# Reading an antibody interface on a thioredoxin-family protein

What does the target look like? It is a thioredoxin family protein from Acinetobacter, possibly one domain of a longer chain. Proteins of this family typically carry a Cys-X-X-Cys motif, here Cys23 to Cys26, right beside Trp22.

Target sequence: FQKILAAAPADRAIVVDIYADWCVACQPIEHRILKAPEVQAALAPYYLIKLDLSHYDQSHEALLKQWNILGPPTYLFLNKQQQEIRSLRLTGAFSQQELLQQLGSLSKAKDSN

What is the starting design? It is an antibody Fv, a VH paired with a VL, each numbered sequentially along its own chain.

Starting design: VH: EVQLVESGGGLVQPGGSLRLSCAASGFTFKKYYMHWVRQAPGKGLEWVAVINPPVGTTAYADSVKGRFTISADTSKNTAYLQMNSLRAEDTAVYYCARSNFYKGIPFEYWGQGTLVTVSS VL: DIQMTQSPSSLSASVGDRVTITCRASQDIGKFLAWYQQKPGKAPKLLIYSANTLQSGVPSRFSGSGSGTDFTLTISSLQPEDFATYYCQQNLNWRWTFGQGTKVEIK

Structure prediction before any mutation:
């Protein structure tokens, strides 16, 4: 995950999508919400990182522990300095409206803190 | 064959502490989330806390955040609830419950409950 | 948090009656809704998950319906063992919440 962050563009905020194929609550997000044209338009300004936990291993456990994540689905919202805006984090499944609200809030967030 | 057995309940004064245990058998912790759910006398159910036992990540209801700590020992197949700064409103039967979040099955198995009474 | 509101809070019914209990979520929870039965002095028992899937061993007279914000538990023909309190619960996110309960009493 740290290597993926290091390779990310510096000129955009980052949205991290933590998901797995075995995650039932992830399915409406991946197959309906993310495919909606309004959502795709709202995501376009951001760098989307998709973390696939389908083949779960010790590196995934370390990531969940380091970032204090219960499990998929989880969305993290990082500013351009790759600092998480913790108040925006979506933990567990969410609605299309909730995602659009967080993306709107991310666009208004300051570049630092 | 799945069994959850709570212990550690009792009478405690306001401001006191208790530690509850949930001994699990008939399954391994690795693929399940462990929860505490409480029920005040004559009241409804209130979710309290969750842990992902192999990872150690947690979440809490706002009513207990900062005072209660859920933990797990995967080698003993046991979850714990450390309750500090207890208040009269914490008086309840405390259940442990198992969920399979990955399959969308919530509290499929429950323990029998242990009573915590917070009173002078 | 997602608030769950059950209706009615109590009801009286006779054996053989059709009983309907409703549950409303404060936001769209899809089908991530469960129903539990609880008898006095006992732990709750899971009846239905994913809004309409019967848990193994639950009699077919129990059924669930709904999606989004409005959900219904139906008992098609009430039996003596069905007098209990029923709770709905959302399991959409990691901060799970219950309805306040519906007590089903003998008329």
């Amino acid at each position: 995950f740290q290597k993926i962050l290091a390779a990310a563009p510096a000129d955009r905020a980052i949205v991290v999508d933590i998901y797995a194929d075995w995650c039932v609550a992830c399915q409406p997000i991946e197959h309906r919400i993310l495919k909606a044209p309004e959502v795709q338009a709202a995501l376009a300004p951001y760098y989307l990182i998709k973390l696939d936990l389908s083949h779960y291993d010790q590196s995934h456990e370390a990531l969940l522990k380091q970032w204090n994540i219960l499990g998929p689905p989880t969305y993290l919202f990082l500013n351009k300095q790759q600092q998480e805006i913790r108040s925006l984090r979506l933990t567990g499944a969410f609605s299309q409206q909730e995602l659009l609200q967080q993306l709107g809030s991310l666009s208004k967030a300051k570049d630092s803190n | 064959e799945v069994q959850l057995v709570e212990s550690g309940g009792g009478l405690v004064q306001p401001g006191g502490s208790l530690r509850l245990s949930c001994a699990a058998s008939g399954f391994t912790f690795k693929k399940y989330y462990m929860h505490w759910v409480r029920q005040a006398p004559g009241k409804g159910l209130e979710w309290v806390a969750v842990i992902n036992p192999p990872v150690g990540t947690t979440a809490y209801a706002d009513s207990v955040k900062g005072r209660f700590t859920i933990s797990a020992d995967t080698s003993k197949n046991t979850a714990y609830l450390q309750m500090n700064s207890l208040r009269a409103e914490d008086t309840a039967v405390y259940y442990c419950a198992r969920s399979n979040f990955y399959k969308g099955i919530p509290f499929e198995y429950w323990g029998q409950g242990t009573l915590v009474t917070v009173s002078s | 948090d997602i608030q769950m509101t059950q209706s009615p809070s109590s009801l009286s019914a006779s054996v053989g009656d059709r009983v309907t209990i409703t549950c409303r979520a404060s936001q769209d929870i899809g089908k991530f809704l469960a129903w539990y039965q609880q008898k006095p002095g006992k732990a709750p028992k899971l009846l239905i998950y994913s809004a309409n899937t019967l848990q193994s061993g639950v009699p077919s007279r129990f059924s669930g319906s709904g999606s989004g914000t409005d959900f219904t538990l139906t008992i098609s023909s009430l039996q003596p063992e069905d007098f209990a309190t029923y709770y709905c619960q959302q399991n959409l996110n990691w901060r799970w919440t219950f309805g306040q309960g519906t007590k089903v009493e003998i008329k």

How does it sit? Mostly on target loops. In the VH, Tyr33 packs against target Leu70 and its side chain hydrogen-bonds to that residue's backbone; Asn52 makes a similar bond, and Val50 adds greasy contact. Val55 lies on Leu64 and Lys65, and Thr57 covers Asn68, Ile69 and Leu70. Phe101 meets Pro73, while Tyr102 meets Trp22 and Pro72 and pairs backbone to backbone with Val24. In the VL, Gln27 hydrogen-bonds to Glu98, Phe32 rests on Val24 and Ala25, Leu92 pairs with the backbone of Ala93, and Trp94 covers Leu70 and Thr91.

Is any of this measured? No: every structure and every outcome here is a computer prediction, with no experiment behind it. Each design is compared with the best so far, called the reference.

## 1. VH Thr57→Met/Phe101→Ser/Gly104→Val with VL Leu92→Ile

Does this four-part swap make the binder stickier to the target? In the reference, VH Thr57 packs on target Asn68, Ile69 and Leu70 and bonds to the backbone of Ile69. VH Phe101 meets Pro73, VH Gly104 only grazes Val24, and VL Leu92 pairs with Ala93.

Prediction: No, far less sticky. The model finds no placement it trusts, so there are no new contacts to read. The four swaps can't be told apart, and the starting design remains the reference.

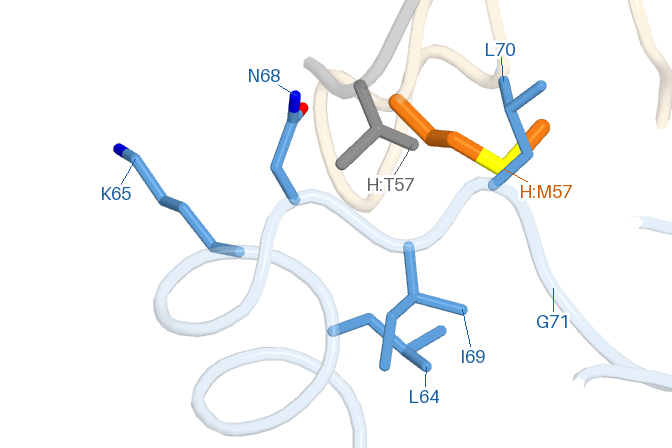
VH Thr57→Met laid onto the earlier design's pose, near target Leu64, Lys65, Asn68, Ile69, Leu70 and Gly71; old side chain gray, new one orange, target residues blue. The close-ups each come from a single predicted structure, whose polar contacts are dashed; the discussion ignores those that don't recur across predictions.

## 2. VH Thr57→Val

I'd be much obliged if you could tell me whether VH Thr57→Val improves the affinity of this binder for the target. Thr57 offers both packing on Asn68, Ile69 and Leu70 and a side-chain hydrogen bond to the backbone of Ile69.

Prediction: Yes, affinity improves. Val57 keeps all the packing but gives up the hydrogen bond. Elsewhere, VH Phe101 leaves Pro73 and VH Tyr102 leaves Pro72. A likely reason is that a fully nonpolar side chain suits the greasy surface of Ile69 and Leu70. Val57 is carried forward in the new reference.

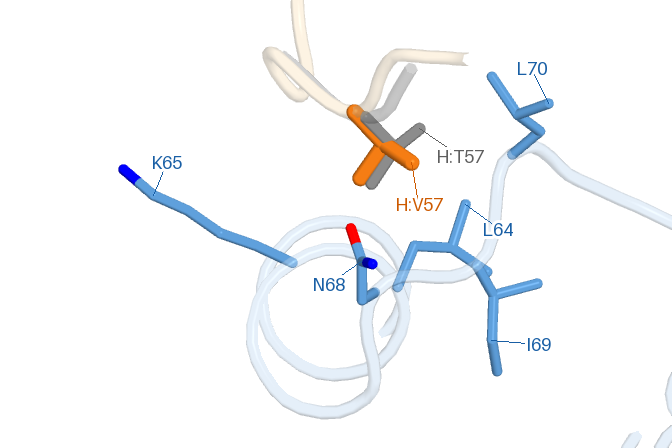
VH Thr57→Val beside target Leu64, Lys65, Asn68, Ile69 and Leu70.

## 3. VL Leu92→Tyr

Is binding to the target preserved in the VL Leu92→Tyr variant? Leu92 pairs backbone to backbone with target Ala93 and rests its side chain there.

Prediction: Preserved and improved. Tyr92 keeps the backbone pairing, reaches across Ala93 to Phe94, and adds a side-chain hydrogen bond to the backbone of Ser95. The larger aromatic ring probably helps by covering more of this edge. Tyr92 joins Val57 in the reference.

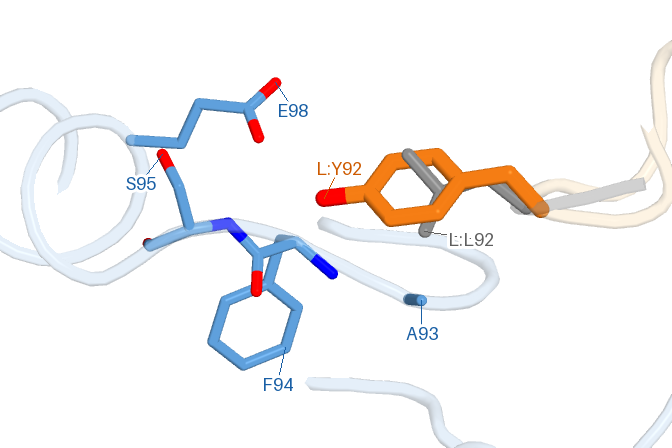
VL Leu92→Tyr beside target Ala93, Phe94, Ser95 and Glu98.

## 4. VH Lys30→Arg

Does VH Lys30→Arg make this binder stickier to the target? Lys30 has no lasting contact with the target.

Prediction: No, about equally sticky. Arg30 forms a salt bridge with target Glu61, and VH Pro54 now touches Glu61 too. One inference is that the new charge pair merely repays the cost of stripping water from both partners. The reference stays as it was, with Lys30.

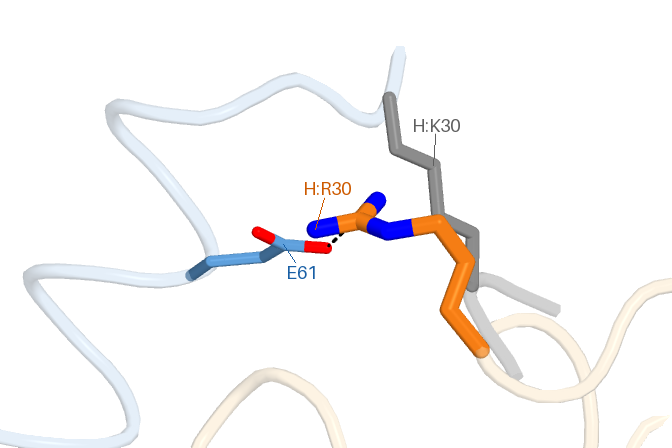
VH Lys30→Arg beside target Glu61.

## 5. VH Val57→Pro/Ala59→Thr/Phe101→Ala/Tyr102→Arg

I'd be much obliged if you could tell me whether this VH quartet improves the affinity of the binder for the target. Val57 covers Asn68, Ile69 and Leu70; Ala59 brushes Leu70; Phe101 now lies on Trp22 and Pro72; Tyr102 lies on Trp22.

Prediction: No, affinity drops, and by a large margin. Pro57 even adds Leu64 to its contacts, the backbone of VH Thr58 bonds to Asn68, Thr59 still only brushes Leu70, and Arg102 stays on Trp22. Ala101, however, loses its hold on the target. Losing that aromatic ring may matter, but the swaps arrive together and none can be blamed alone. The reference is unchanged.

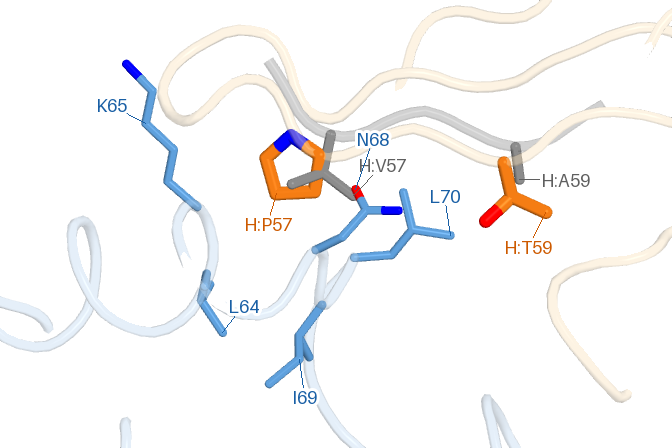
VH Val57→Pro and Ala59→Thr beside target Leu64, Lys65, Asn68, Ile69 and Leu70.

## 6. VL Tyr92→Asn

Is binding to the target preserved in the VL Tyr92→Asn variant? Tyr92 pairs with the backbone of Ala93, packs on Ala93 and Phe94, and bonds to the backbone of Ser95.

Prediction: No, it's reduced. Asn92 keeps the backbone pairing and its side chain bonds to the backbone of Ala93, but the contact with Phe94 and the bond to Ser95 are gone. Probably the strongly polar amide doesn't repay the loss of the ring. Tyr92 stays in the reference.

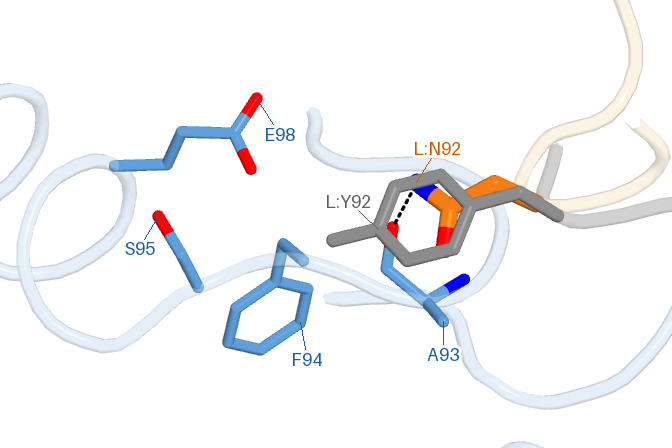
VL Tyr92→Asn beside target Ala93, Phe94, Ser95 and Glu98.

## 7. VH Lys30→Arg/Tyr102→Arg with VL Phe32→Leu/Trp94→Leu

Does this swap across both chains make the binder stickier to the target? VH Lys30 holds nothing steadily, and VH Tyr102 lies on Trp22. VL Phe32 touches Ala25, and VL Trp94 covers Leu70 and Thr91.

Prediction: Yes, stickier. Arg30 again pairs with Glu61, with VH Pro54 alongside. Arg102 spans Trp22 and Tyr56, Leu32 reaches Val24 as well as Ala25, and Leu94 adds Gly92 to its contacts. Since Arg30 alone changes little on this same reference, the gain probably comes from the other three or from the combination. All four swaps are carried forward.

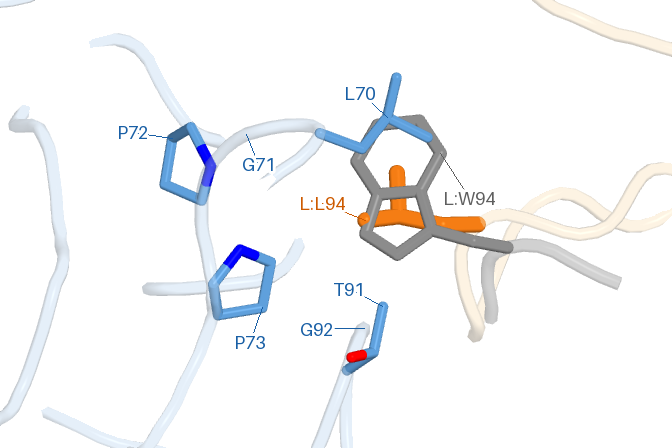
VL Trp94→Leu beside target Leu70, Gly71, Pro72, Pro73, Thr91 and Gly92.

## 8. VH Asn52→Gln

I'd be much obliged if you could tell me whether VH Asn52→Gln improves the affinity of this binder for the target. The side chain of Asn52 bonds to the backbone of Leu70.

Prediction: No, affinity drops sharply. Gln52 bonds to target Tyr56 instead, VL Tyr92 gains a bond to Glu98, and VH Pro54 leaves Glu61. The longer side chain probably fits less well here, though the chemistry is otherwise the same. Asn52 stays in the reference.

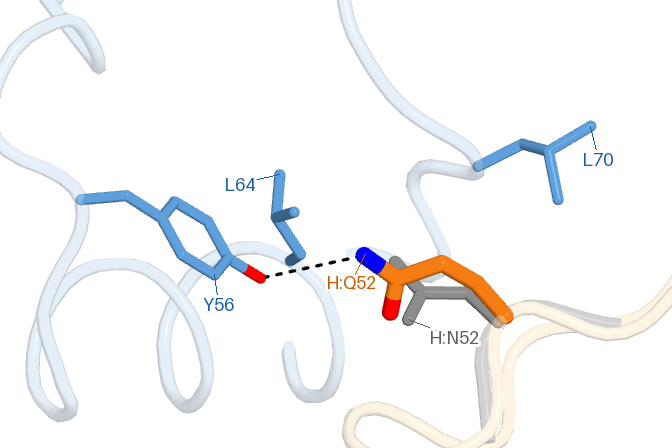
VH Asn52→Gln beside target Tyr56, Leu64 and Leu70.

## 9. VH Asn52→Tyr

Is binding to the target preserved in the VH Asn52→Tyr variant? As before, Asn52 offers its bond to the backbone of Leu70.

Prediction: No, it's reduced. Tyr52 both bonds to and packs on Tyr56, yet VH Pro54 loses Glu61 and VH Val55 loses Leu64. The likely trouble is bulk, which may push neighboring side chains off their contacts. The reference keeps Asn52.

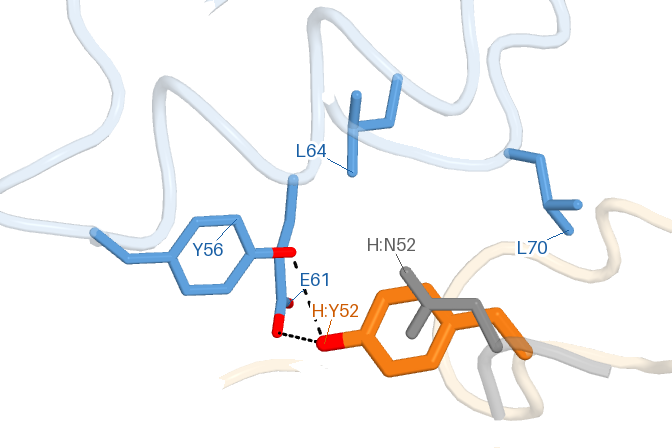
VH Asn52→Tyr beside target Tyr56, Glu61, Leu64 and Leu70.

## 10. VH Arg102→Tyr

Does VH Arg102→Tyr make this binder stickier to the target? Arg102 lies across Trp22 and Tyr56.

Prediction: No, about equally sticky. Tyr102 keeps Trp22 but lets go of Tyr56. Both side chains have a flat group that can rest on an aromatic ring, which may be why they trade so evenly. Arg102 remains in the reference.

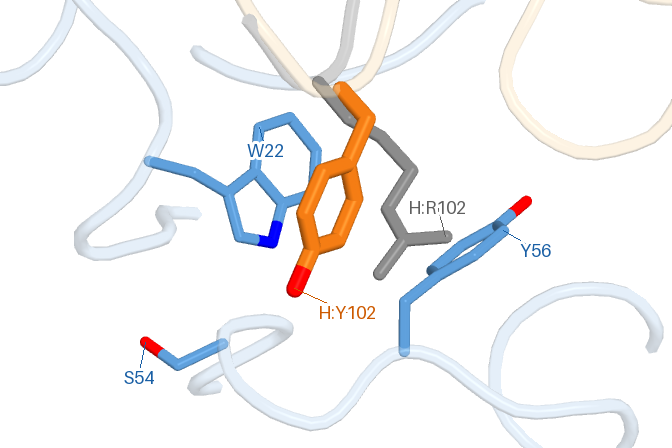
VH Arg102→Tyr beside target Trp22, Ser54 and Tyr56.

## 11. VL Tyr92→Asp

I'd be much obliged if you could tell me whether VL Tyr92→Asp improves the affinity of this binder for the target. Tyr92 pairs with the backbone of Ala93 and packs on Ala93 and Phe94.

Prediction: No, affinity drops, and heavily. Asp92 loses the backbone pairing and only grazes Ala93. A negative charge is costly to bury, and target Glu98 nearby carries the same charge, so repulsion is a plausible cause. The reference keeps Tyr92.

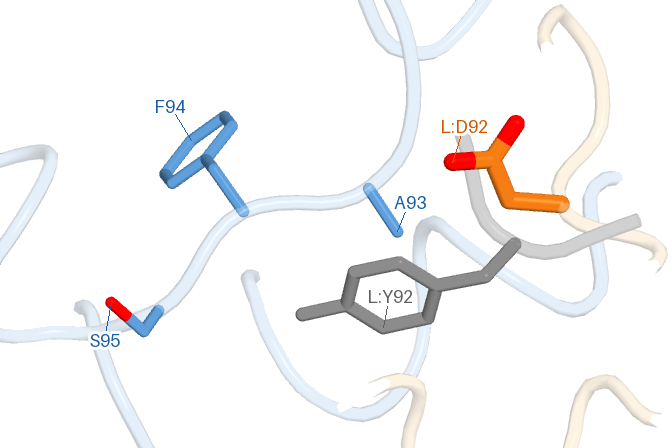
VL Tyr92→Asp beside target Ala93, Phe94 and Ser95.

## 12. VH Arg30→His/Gly104→His with VL Tyr92→Arg/Asn93→Ser

Is binding to the target preserved in this four-swap variant? VH Arg30 pairs with Glu61, and VH Gly104 grazes Val24. VL Tyr92 holds Ala93 and Phe94, and VL Asn93 skims Thr91, Gly92 and Ala93.

Prediction: No, it's greatly reduced. Arg92 gains a salt bridge with Glu98 but loses the Ala93 pairing. His104 settles on Val24 and Ala25, and VH Phe101 gains Gly71 and Pro72. Against that, His30 and Ser93 hold nothing steadily, VH Pro54 leaves Glu61, VL Leu32 leaves Ala25, and VL Leu94 leaves Gly92. The new charge pair evidently doesn't make up for the rest, but no single swap can be blamed. The reference stands.

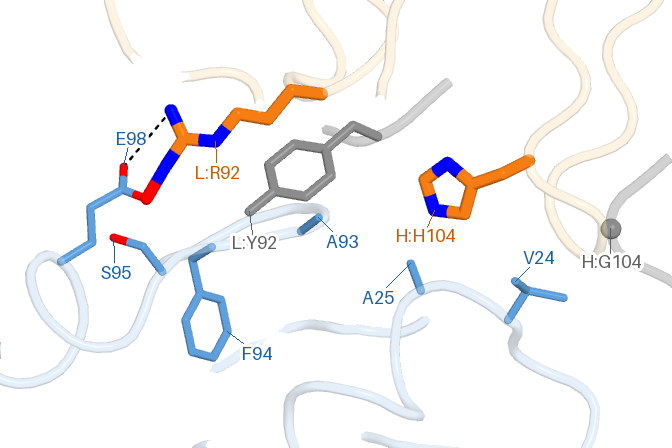
VL Tyr92→Arg and VH Gly104→His beside target Val24, Ala25, Ala93, Phe94, Ser95 and Glu98.

## 13. VH Arg30→Gln/Tyr33→Trp/Phe101→Asp with VL Tyr92→Thr

Does this combined swap make the binder stickier to the target? VH Arg30 pairs with Glu61, and VH Tyr33 packs on Leu70 and bonds to its backbone. VH Phe101 lies on Trp22 and Tyr56, and VL Tyr92 holds Ala93 and Phe94.

Prediction: No, far less sticky. The modelled complex is too uncertain to give any contacts. Putting a charged Asp where an aromatic ring met Trp22 and Tyr56 may hurt, but the four swaps can't be separated. The reference doesn't change.

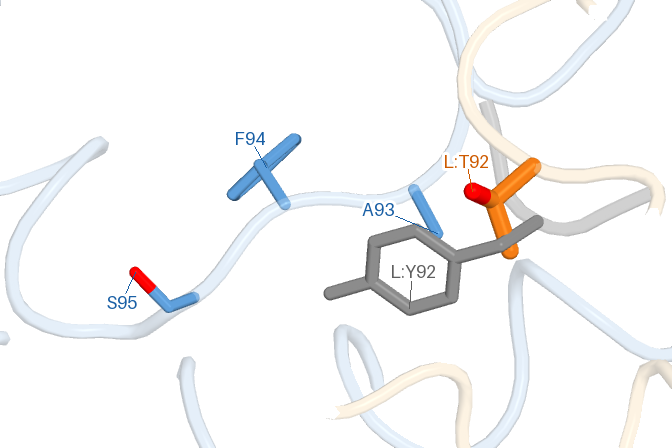
VL Tyr92→Thr laid onto the earlier design's pose, near target Ala93, Phe94 and Ser95.

## 14. VH Val55→Thr/Lys103→Arg with VL Tyr92→Ser

I'd be much obliged if you could tell me whether this trio improves the affinity of the binder for the target. VH Val55 lies on Glu61, Leu64 and Lys65, VH Lys103 has no steady contact, and VL Tyr92 holds Ala93 and Phe94.

Prediction: Yes, affinity improves. Thr55 keeps Glu61 and Lys65 but drops Leu64, Arg103 still touches nothing steadily, and Ser92 keeps only the backbone pairing with Ala93. VH Asn52 also loses its bond to Leu70. With fewer contacts overall, the gain isn't explained by what the model shows, nor can it be assigned to one swap. All three enter the reference.

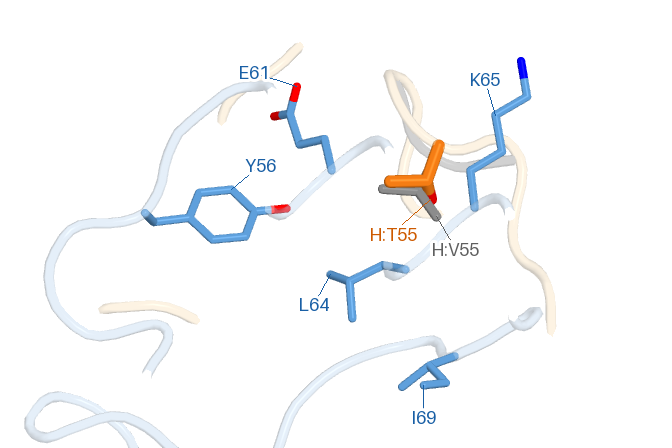
VH Val55→Thr beside target Tyr56, Glu61, Leu64, Lys65 and Ile69.

## 15. VH Arg102→Ile

Is binding to the target preserved in the VH Arg102→Ile variant? Arg102 lies on Trp22 and Tyr56.

Prediction: No, it's greatly reduced. Ile102 touches the same two residues, so the contact pattern doesn't explain the drop. One guess is that Ile lacks the polar end that both Arg and Tyr offer here. Arg102 stays in the reference.

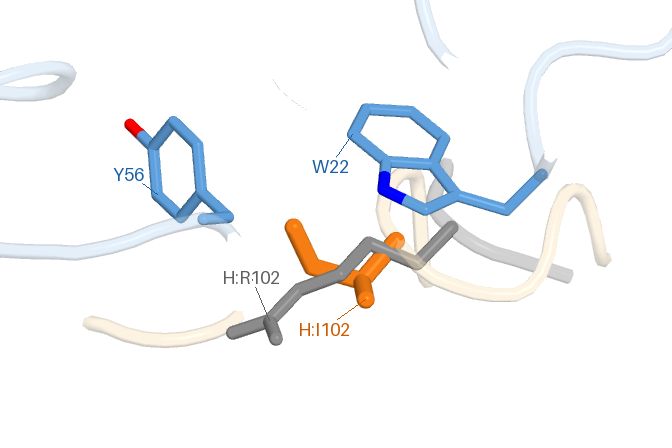
VH Arg102→Ile beside target Trp22 and Tyr56.

## 16. VH Arg102→Trp

Does VH Arg102→Trp make this binder stickier to the target? Arg102 has the same two partners, Trp22 and Tyr56.

Prediction: No, less sticky. Trp102 keeps both, while VH Phe101 shifts from Tyr56 toward Gly71 and Pro72. The bulkier side chain may be crowding its neighbor. The reference keeps Arg102.

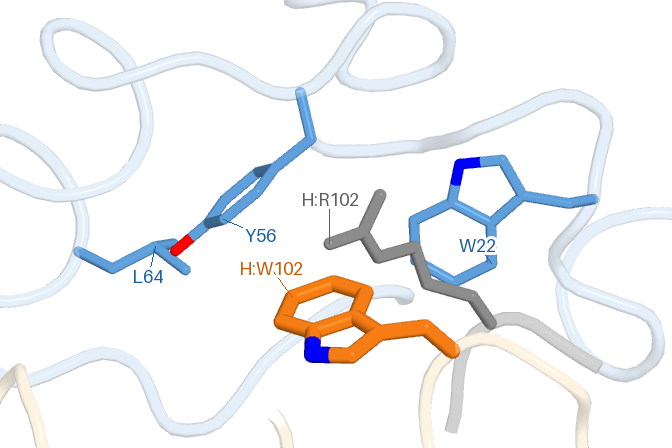
VH Arg102→Trp beside target Trp22, Tyr56 and Leu64.

## The best design

Which design finishes on top? The one from design 14, predicted to bind far better than the start. It differs by VH Lys30→Arg/Val55→Thr/Thr57→Val/Tyr102→Arg/Lys103→Arg and VL Phe32→Leu/Leu92→Ser/Trp94→Leu.

Final design: VH: EVQLVESGGGLVQPGGSLRLSCAASGFTFRKYYMHWVRQAPGKGLEWVAVINPPTGVTAYADSVKGRFTISADTSKNTAYLQMNSLRAEDTAVYYCARSNFRRGIPFEYWGQGTLVTVSS VL: DIQMTQSPSSLSASVGDRVTITCRASQDIGKLLAWYQQKPGKAPKLLIYSANTLQSGVPSRFSGSGSGTDFTLTISSLQPEDFATYYCQQNSNLRWTFGQGTKVEIK

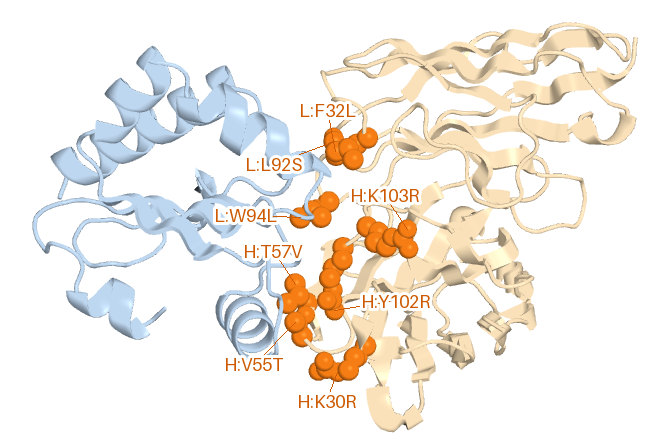
The whole final complex, target pale blue and binder pale orange, with the side chains that differ from the start as orange spheres.

## What does this target want from a binder?

The predictions favor a greasy center around target Leu70. VH Tyr33 and Val50 sit there throughout the winning line, and VH position 57 does best with a compact nonpolar Val. VL positions 32 and 94 carry Leu in the best design, though those swaps are never tested alone.

Around Trp22 and Tyr56, VH position 102 favors Arg or Tyr over Trp, and especially over Ile. An aromatic Phe at VH 101 looks worth keeping: each design that replaces it falls far behind, but always with other swaps aboard.

VH position 52 favors the short Asn over Gln or Tyr. Its bond to Leu70 seems dispensable, since the best design lacks it. Arg at VH 30 can pair with Glu61, but alone it adds little.

VL position 92 calls for care. Tyr beats Leu, and Asn and Asp each fall short of Tyr, yet Ser appears in the best design alongside two other swaps. What the better versions share is the backbone pairing with Ala93, although Asn keeps it too, so pairing alone isn't enough. The clearest thing to avoid there is a negative charge.